The starting design is an antibody Fv that sits against a helical surface of CsoR, a copper-sensing transcriptional repressor from Bacillota. Every structure and binding verdict here comes from computation rather than experiment.

Target sequence: MHQCEVRHKKRTADEQKKLVTRLKRIEGQVRGIQKMVEDDLYCPDILVQVSAVTSALNSFNKELLACHIRDCVATDIRQGKDESIDELVTVLQKLMK

Starting design: VH: QVQLQESGPGLVQPSQSLSITCTVSGFDIDWAYMHWVRQSPGKGLEWLGVIWLRGDADYNAAFISRLSISKDNSKSQVFFKMNSLQTNDTAIYFCVRGDGLTYAFDYWGQGTLVTVSA VL: DVLMTQTPLSLPVSLGDQASISCRSSQTIDEDDNDNTLEWYLQKPGQSPKLLIYKISNRASGVPDRFSGSGSGTDFTLKISRVEAADLGVYYCFQIDVEEYTFGGGTKLEIK

Numbering runs sequentially along each chain. Binder residues are marked VH or VL, and unmarked residues belong to the target.

The site is rich in basic side chains. VH Asp56 and VH Asp58 form salt bridges with Lys24, and VL Asp35 with Arg22, while VH Arg54 pairs with the acidic Glu27. VH Trp52 lies across Thr21, Lys24 and Arg25, and VH Leu101 rests against Gln29, Gly32, Met36 and Gln49. Arg25 also makes hydrogen bonds with VL Tyr101 and the backbone of VL Asp97. This design is the current lead until a mutant improves on it, and each mutant is built from the current lead and compared with it.

Would swapping the current lead for the VH p.Gly100Leu mutant improve predicted binding to the target?

Prediction: Yes, an improvement. The glycine in CDR-H3 only grazes Arg25, Gly28 and Gln29, whereas leucine settles against Gly28, Arg31 and Gly32. VH Trp31 also gains contact with Lys35. The target's glycines leave the helix surface exposed, and leucine probably helps by covering it. This mutant becomes the current lead.

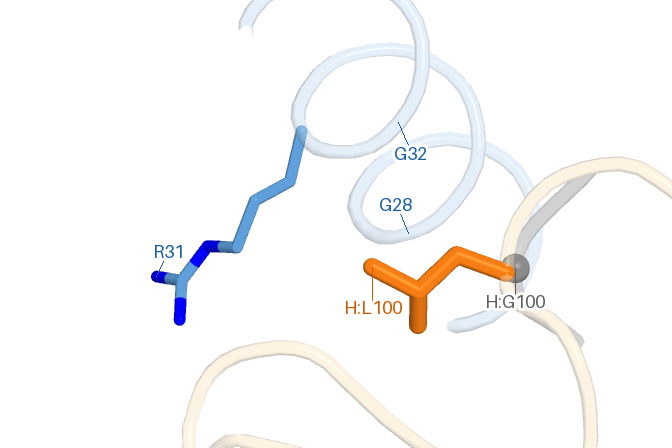
VH p.Gly100Leu is shown with the old side chain in gray, the new one in orange, and target Gly28, Arg31 and Gly32 in blue. Each close-up shows one of several predicted models, with close polar atoms joined by dashes; the text goes by what most predictions agree on, which may be fewer bonds.

Does VH p.Tyr33Phe weaken or strengthen modelled binding?

Prediction: Neither; it holds steady. Removing the hydroxyl ends this CDR-H1 residue's hydrogen bonds to the backbone of Lys24, Arg25 and Gly28, but the ring still lies on Gly28. Those bonds seem to bring little net benefit, perhaps because water can satisfy the same groups. The current lead stays.

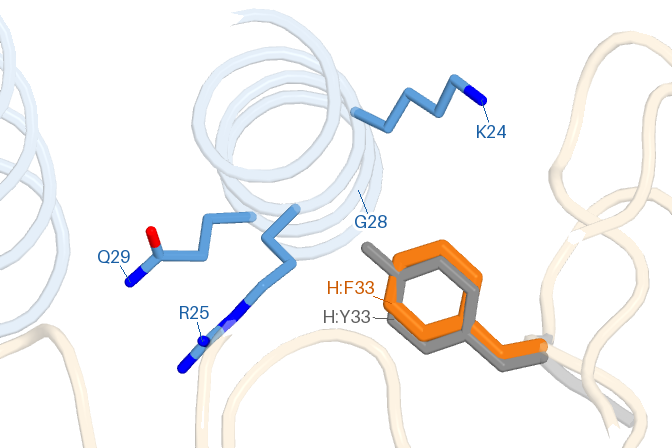
VH p.Tyr33Phe is shown beside target Lys24, Arg25, Gly28 and Gln29.

In your opinion, does VH p.Tyr103Met/VL p.Asn34Pro push the computed affinity up or down?

Prediction: Up. VH Met103 keeps the tyrosine's contact with Arg25 but gives up its packing and hydrogen bond with Gln29. VL Pro34 touches Ser55 as well as Ala56, which the asparagine already reached. Nearby, VL Asp33 gains a salt bridge to Arg22, and VL Asp35 leans on Arg22 and pairs with Arg25, while VH Tyr33 loses its bond to the Gly28 backbone. Proline may hold CDR-L1 in a useful shape, though neither substitution is tested alone. Both are carried forward.

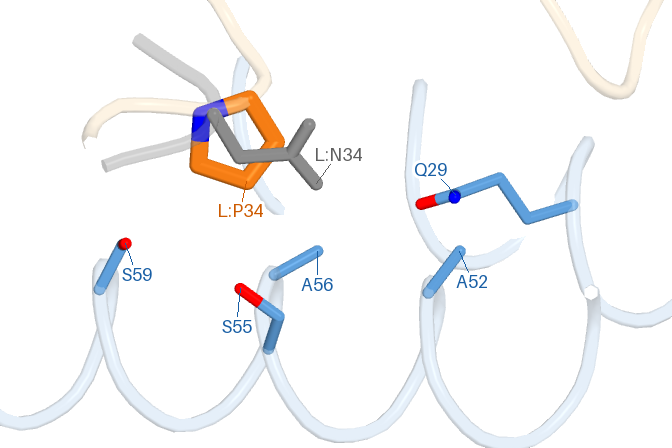
VL p.Asn34Pro is shown with target Gln29, Ala52, Ser55, Ala56 and Ser59.

Is the VH p.Met103Phe/VL p.Asp97Ser mutant expected to gain or lose affinity?

Prediction: Likely neither; affinity probably holds. VH Phe103 reaches Gln29 in addition to Arg25. VL Ser97 keeps the hydrogen bond to Arg25, which comes from the binder's backbone and so needs no acidic side chain. Elsewhere, VL Glu99 gains a salt bridge to Lys18 and VL Asp35 loses its packing against Arg22. The pair is not adopted.

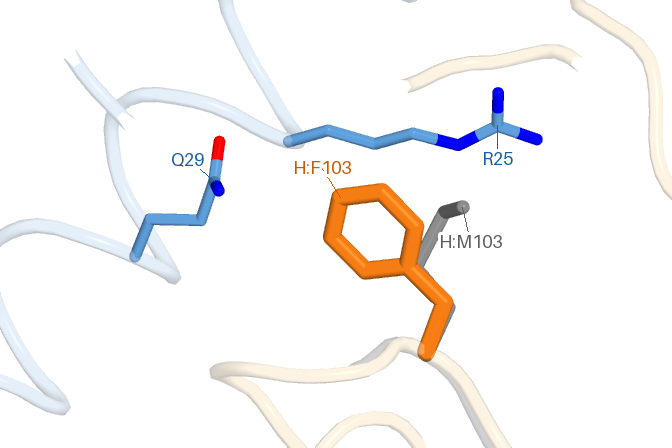
VH p.Met103Phe is shown next to target Arg25 and Gln29.

How would predicted binding shift if the binder took on VH p.Trp31Asp/VH p.Tyr33Phe/VL p.Asp35Tyr/VL p.Asp97Ser?

Prediction: It would probably strengthen. Where VH Trp31 lay against Arg31, Gln34 and Lys35, aspartate forms salt bridges with Arg31 and Lys35. VL Tyr35 gives up salt bridges to Arg22 and Arg25 but spreads over Arg22, Arg25, Ile26, Gln29 and Ala56, hydrogen bonding to Gln29 and the Ile26 backbone. VH Phe33 loses the tyrosine's hydrogen bonds and rests on Arg25 and Gly28. VL Ser97 keeps its backbone bond to Arg25, and VL Pro34 slips off Ser55.

The substitutions at VH 33 and VL 97 made little difference in earlier mutants, which suggests that the gain comes from VL 35 or VH 31, although neither is isolated. All four enter the current lead.

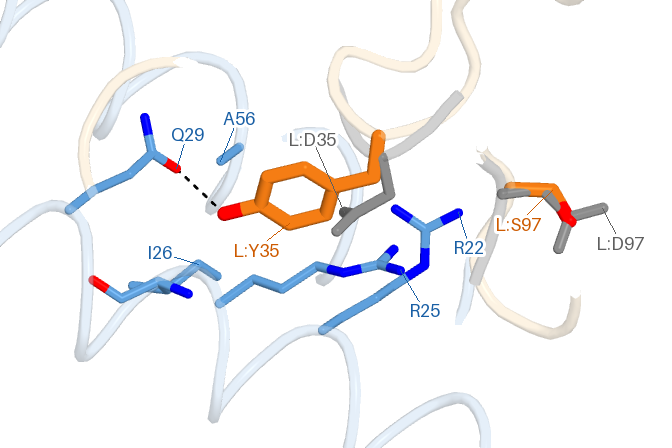
VL p.Asp35Tyr/VL p.Asp97Ser is shown with target Arg22, Arg25, Ile26, Gln29 and Ala56.

Is the VH p.Trp52Asn/VL p.Pro34Gly/VL p.Tyr35Arg/VL p.Val98Leu mutant predicted to strengthen or weaken binding?

Prediction: It is expected to weaken it. VH Asn52 only brushes Lys24 and Glu27, where tryptophan covered Thr21, Lys24 and Arg25, and VL Gly34 lets go of Ala56. VL Arg35 touches Arg22 and bonds to the Arg25 backbone, but it lacks the tyrosine's wider contacts and brings positive charge to a basic patch. VL Leu98 meets the same residues as valine. VH Phe33 also loses its packing, and VH Asp30 its bond to Arg31. Reduced coverage is a plausible cause, and the mutant is dropped.

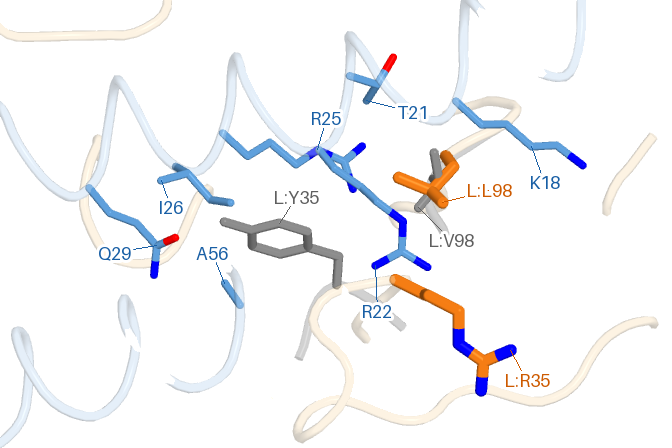
VL p.Tyr35Arg/VL p.Val98Leu is shown with target Lys18, Thr21, Arg22, Arg25, Ile26, Gln29 and Ala56.

Would replacing the current lead with the VH p.Leu53Ile mutant improve modelled binding?

Prediction: No, it is a lateral change. Both isomers sit against Glu27 and Arg31, so this CDR-H2 position seems indifferent to where the side chain branches. Leucine stays.

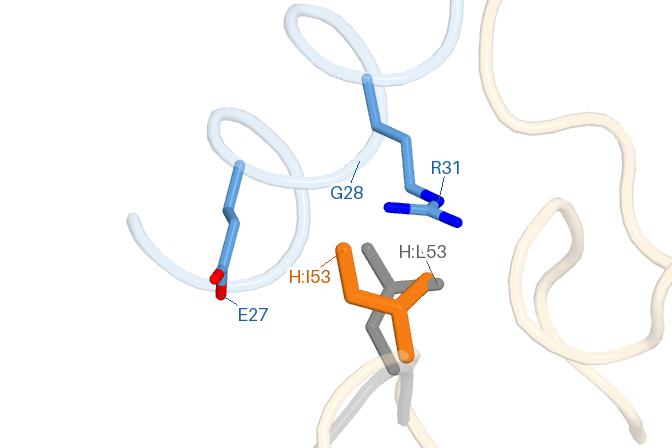
VH p.Leu53Ile is shown beside target Glu27, Gly28 and Arg31.

Does VH p.Asp30Met weaken or strengthen computed binding?

Prediction: Neither; it is steady. The binder's backbone makes the hydrogen bond to Arg31 with either side chain. Methionine adds some packing against that arginine to no evident advantage, and it is not kept.

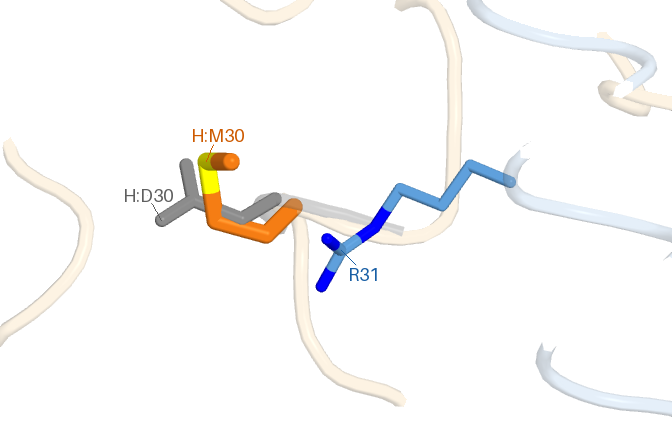
VH p.Asp30Met is shown with target Arg31.

Would you expect VL p.Glu99Trp to push predicted affinity up or down?

Prediction: Neither direction, it seems. The glutamate in CDR-L3 touches Lys18 and sits near the similarly charged Asp14. Tryptophan removes that pairing and lies along Lys17 and Lys18. This looks helpful, so the contacts do not explain the flat result. The current lead is unchanged.

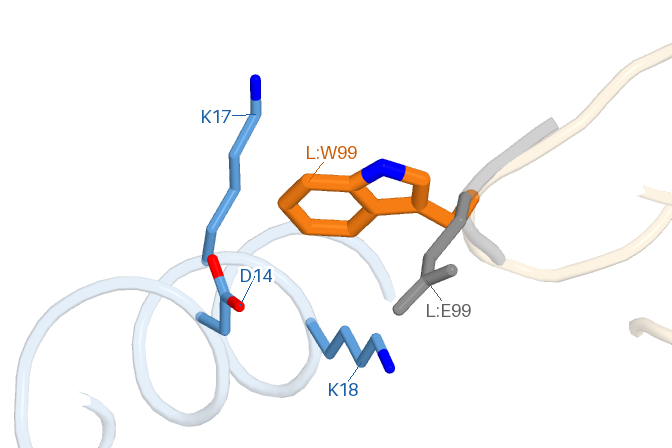
VL p.Glu99Trp is shown near target Asp14, Lys17 and Lys18.

Is the VH p.Met103Phe/VL p.Tyr35Gly/VL p.Ser97Asp/VL p.Glu99Asp mutant likely to gain or lose modelled affinity?

Prediction: Likely neither; it probably holds. VL Gly35 retains only a faint touch on Arg25 from the tyrosine's whole network, and VL Asp97 has no lasting contact. VL Asp99, like the glutamate, stays on Lys18 and near Asp14. Meanwhile VH Phe103 adds Gln29, VL Asp33 reaches Ser59, and VL Pro34 regains Ser55. These gains may offset the losses, and VL Tyr35 is evidently dispensable in this combination. Nothing is carried forward.

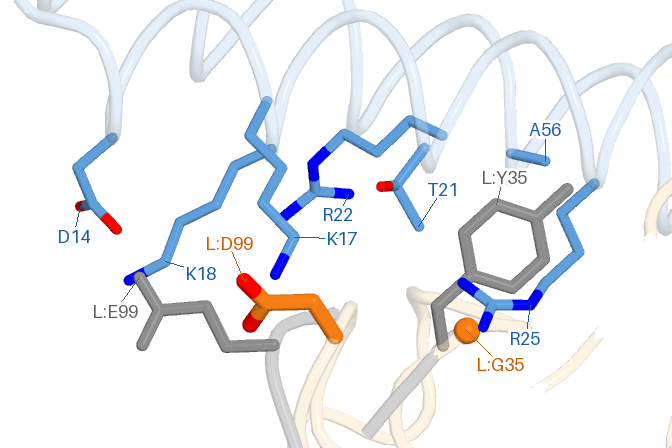
VL p.Tyr35Gly/VL p.Glu99Asp is shown with target Asp14, Lys17, Lys18, Thr21, Arg22, Arg25 and Ala56.

How would computed binding shift if the binder took on VH p.Asp56Glu?

Prediction: It would probably not shift. The longer acid keeps the salt bridge to Lys24, whose flexible side chain can presumably adjust. VH Asp30 loses its backbone bond to Arg31 at no apparent cost. Aspartate remains at VH 56.

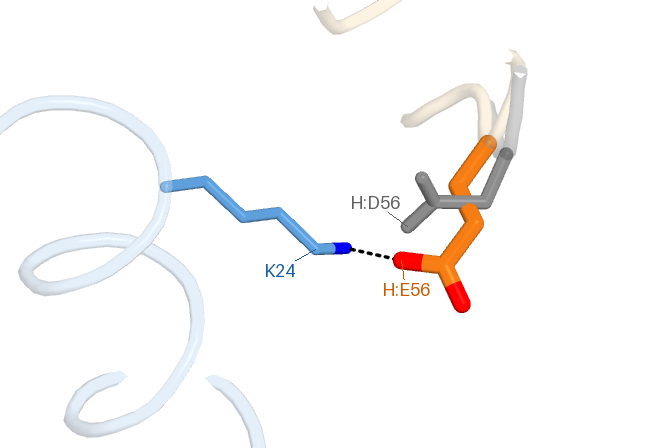
VH p.Asp56Glu is shown beside target Lys24.

Is the VH p.Asp30Asn mutant predicted to strengthen or weaken binding?

Prediction: Neither; expected binding stays about the same. Asparagine removes the charge and preserves the backbone hydrogen bond to Arg31. As with methionine, the side chain here appears to matter little, and the current lead stands.

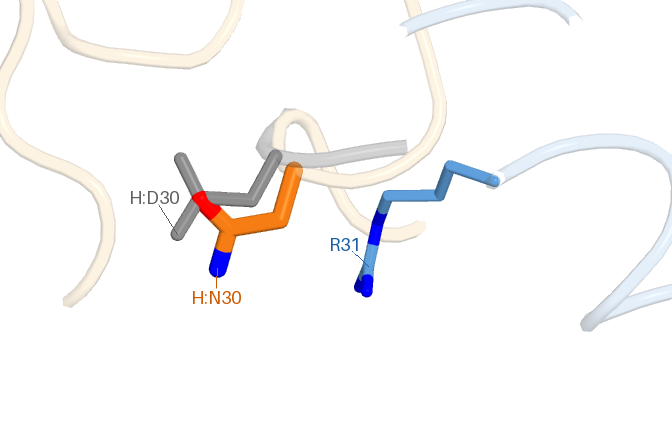
VH p.Asp30Asn is shown next to target Arg31.

Would swapping the current lead for VH p.Asp31Tyr/VH p.Leu53Phe/VL p.Pro34Gly/VL p.Tyr35Asp improve predicted binding?

Prediction: No, a setback. VH Tyr31 touches Arg31 and Lys35 without the aspartate's salt bridges, and VH Phe53 adds Gly28 to the leucine's contacts. VL Gly34 leaves Ala56, while VL Asp35 trades the tyrosine's broad footprint for a salt bridge and packing with Arg22 and a hydrogen bond to Ser59. VH Trp52 also loses Thr21, and VH Arg54 its bridge to Glu27, perhaps because the new ring between them disturbs CDR-H2. The cause could lie in either chain, and the mutant is set aside.

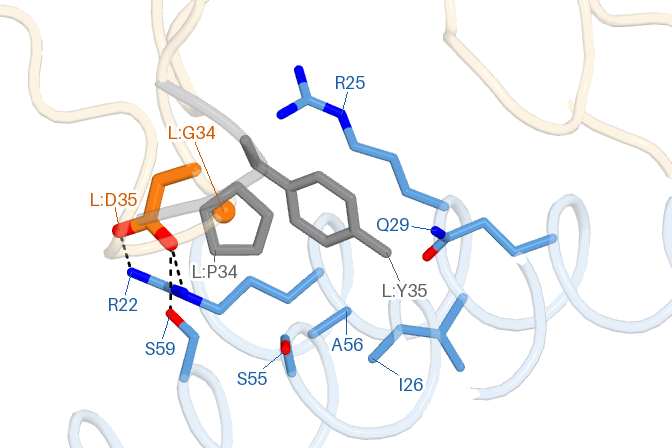
VL p.Tyr35Asp/VL p.Pro34Gly is shown with target Arg22, Arg25, Ile26, Gln29, Ser55, Ala56 and Ser59.

Does VH p.Asp31Tyr on its own weaken or strengthen modelled binding?

Prediction: Neither; it stays level. Tyrosine again lies against Arg31 and Lys35 in place of the salt bridges, and VL Glu99 is no longer close to Asp14. A charge at VH 31 therefore seems optional, and this substitution alone is unlikely to explain the previous setback. The current lead keeps its aspartate.

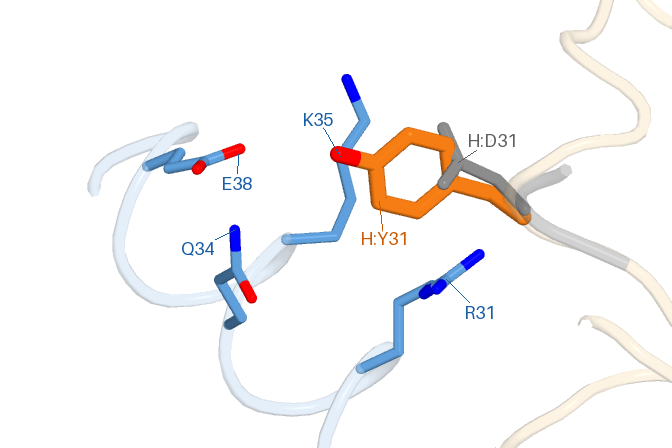
VH p.Asp31Tyr is shown with target Arg31, Gln34, Lys35 and Glu38.

In your view, does VH p.Leu100Gln/VL p.Tyr35Asp move computed affinity up or down?

Prediction: Down. VH Gln100 touches Gly28 and hydrogen bonds to its backbone, but no longer covers Arg31 and Gly32. VL Asp35 restores salt bridges to Arg22 and Arg25 while giving up Ile26, Gln29 and Ala56, and VL Pro34 picks up Ser55. The new polar bonds apparently fail to repay the lost packing, though each substitution's share is unknown. Neither is kept.

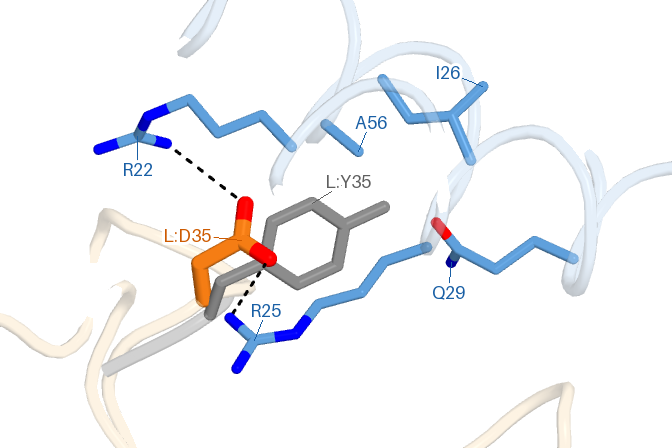
VL p.Tyr35Asp is shown among target Arg22, Arg25, Ile26, Gln29 and Ala56.

Is the VH p.Asp31Gln/VL p.Val98Gln mutant expected to gain or lose affinity?

Prediction: Likely neither; affinity probably holds. VH Gln31 rests against Arg31 and Lys35 without salt bridges, as tyrosine did. VL Gln98 makes no persistent contact where valine met Lys18, Thr21 and Arg22, which suggests that this part of CDR-L3 contributes little. The current lead stays.

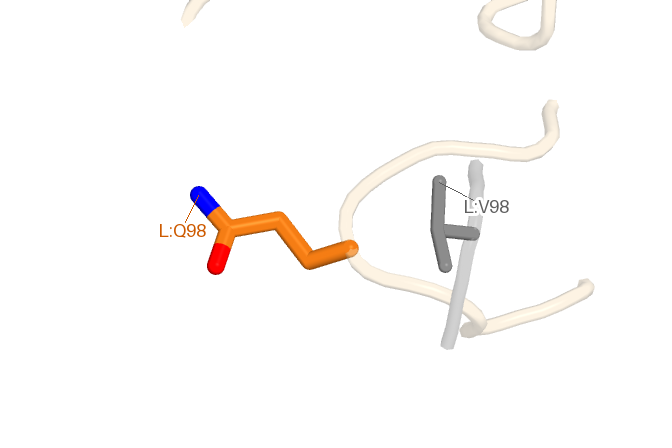
VL p.Val98Gln is shown with the old binder laid onto the new pose and no target residue near enough to draw.

How would predicted binding shift with VH p.Trp52Gln/VH p.Arg54Tyr/VL p.Pro34Gly/VL p.Glu99Gln?

Prediction: It would likely weaken, and by a large margin. VH Gln52 keeps Lys24 but loses Thr21 and Arg25. VH Tyr54 cannot form the salt bridge to Glu27 and only skims that residue and Arg31. VL Gly34 comes away from Ala56, while VL Gln99 stays on Lys18 and gains a hydrogen bond to Asp14. Beyond these sites, VH Phe33 loses Arg25, and VL Tyr35 loses its hydrogen bonds to Ile26 and Gln29. Loosening CDR-H2 and CDR-L1 together may account for the size of the drop. The mutant is discarded.

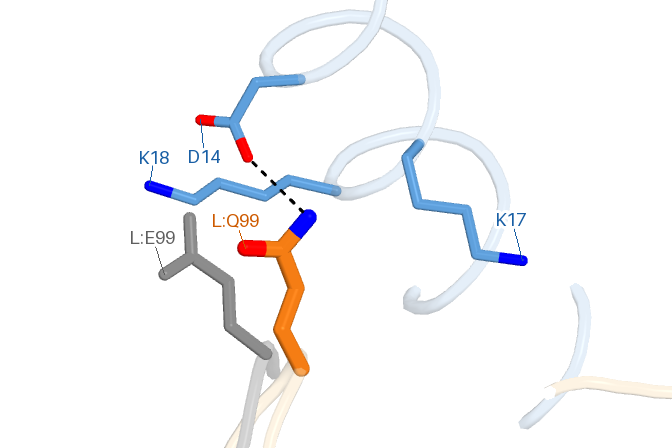
VL p.Glu99Gln is shown beside target Asp14, Lys17 and Lys18.

The best design overall is the current lead, which carries VH p.Trp31Asp/VH p.Tyr33Phe/VH p.Gly100Leu/VH p.Tyr103Met/VL p.Asn34Pro/VL p.Asp35Tyr/VL p.Asp97Ser. It is predicted to bind far better than the starting design, with moderate confidence in the modelled interface.

Final design: VH: QVQLQESGPGLVQPSQSLSITCTVSGFDIDDAFMHWVRQSPGKGLEWLGVIWLRGDADYNAAFISRLSISKDNSKSQVFFKMNSLQTNDTAIYFCVRGDLLTMAFDYWGQGTLVTVSA VL: DVLMTQTPLSLPVSLGDQASISCRSSQTIDEDDPYNTLEWYLQKPGQSPKLLIYKISNRASGVPDRFSGSGSGTDFTLKISRVEAADLGVYYCFQISVEEYTFGGGTKLEIK

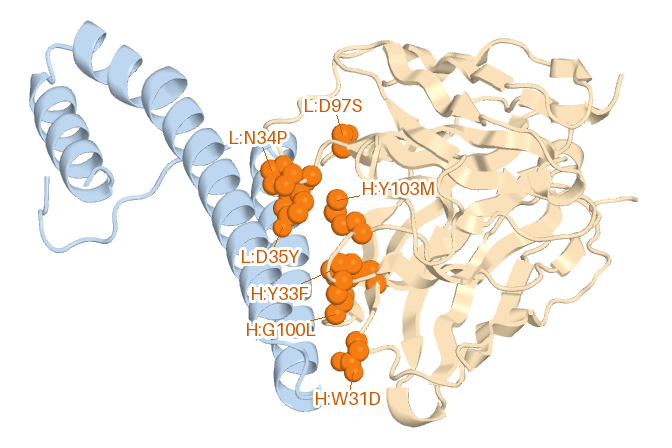
The whole final complex is shown with the target in pale blue, the binder in pale orange, and side chains that differ from the start as orange spheres.

Against this face of CsoR, the predictions favor a binder that closely covers the helix from Thr21 to Gly32. The clearest evidence is for leucine at VH 100, over Gly28 and Gly32, the only substitution to help by itself. Evidence from combined substitutions supports a large aromatic at VH 52 across Thr21, Lys24 and Arg25, and proline at VL 34 against Ala56. It also supports tyrosine at VL 35, reaching Ile26 and Gln29, although glycine is tolerated there in one combination. Around this core, the best design keeps matching charges: VH Arg54 for Glu27, acids at VH 56 and VH 58 for Lys24, and VL Asp33 for Arg22. VH Leu101 and VL Tyr101 also line the interface but are never varied.

The predictions leave room for choice at VH 30, 31, 33 and 103 and at VL 97, 98 and 99, and they accept leucine or isoleucine at VH 53. They disfavor combinations that put a smaller polar residue at VH 52, glutamine at VH 100, glycine at VL 34 or a charged residue at VL 35, or that break the salt bridge to Glu27. Although the target site is basic, they give no support to trading broad packing at the core for extra salt bridges.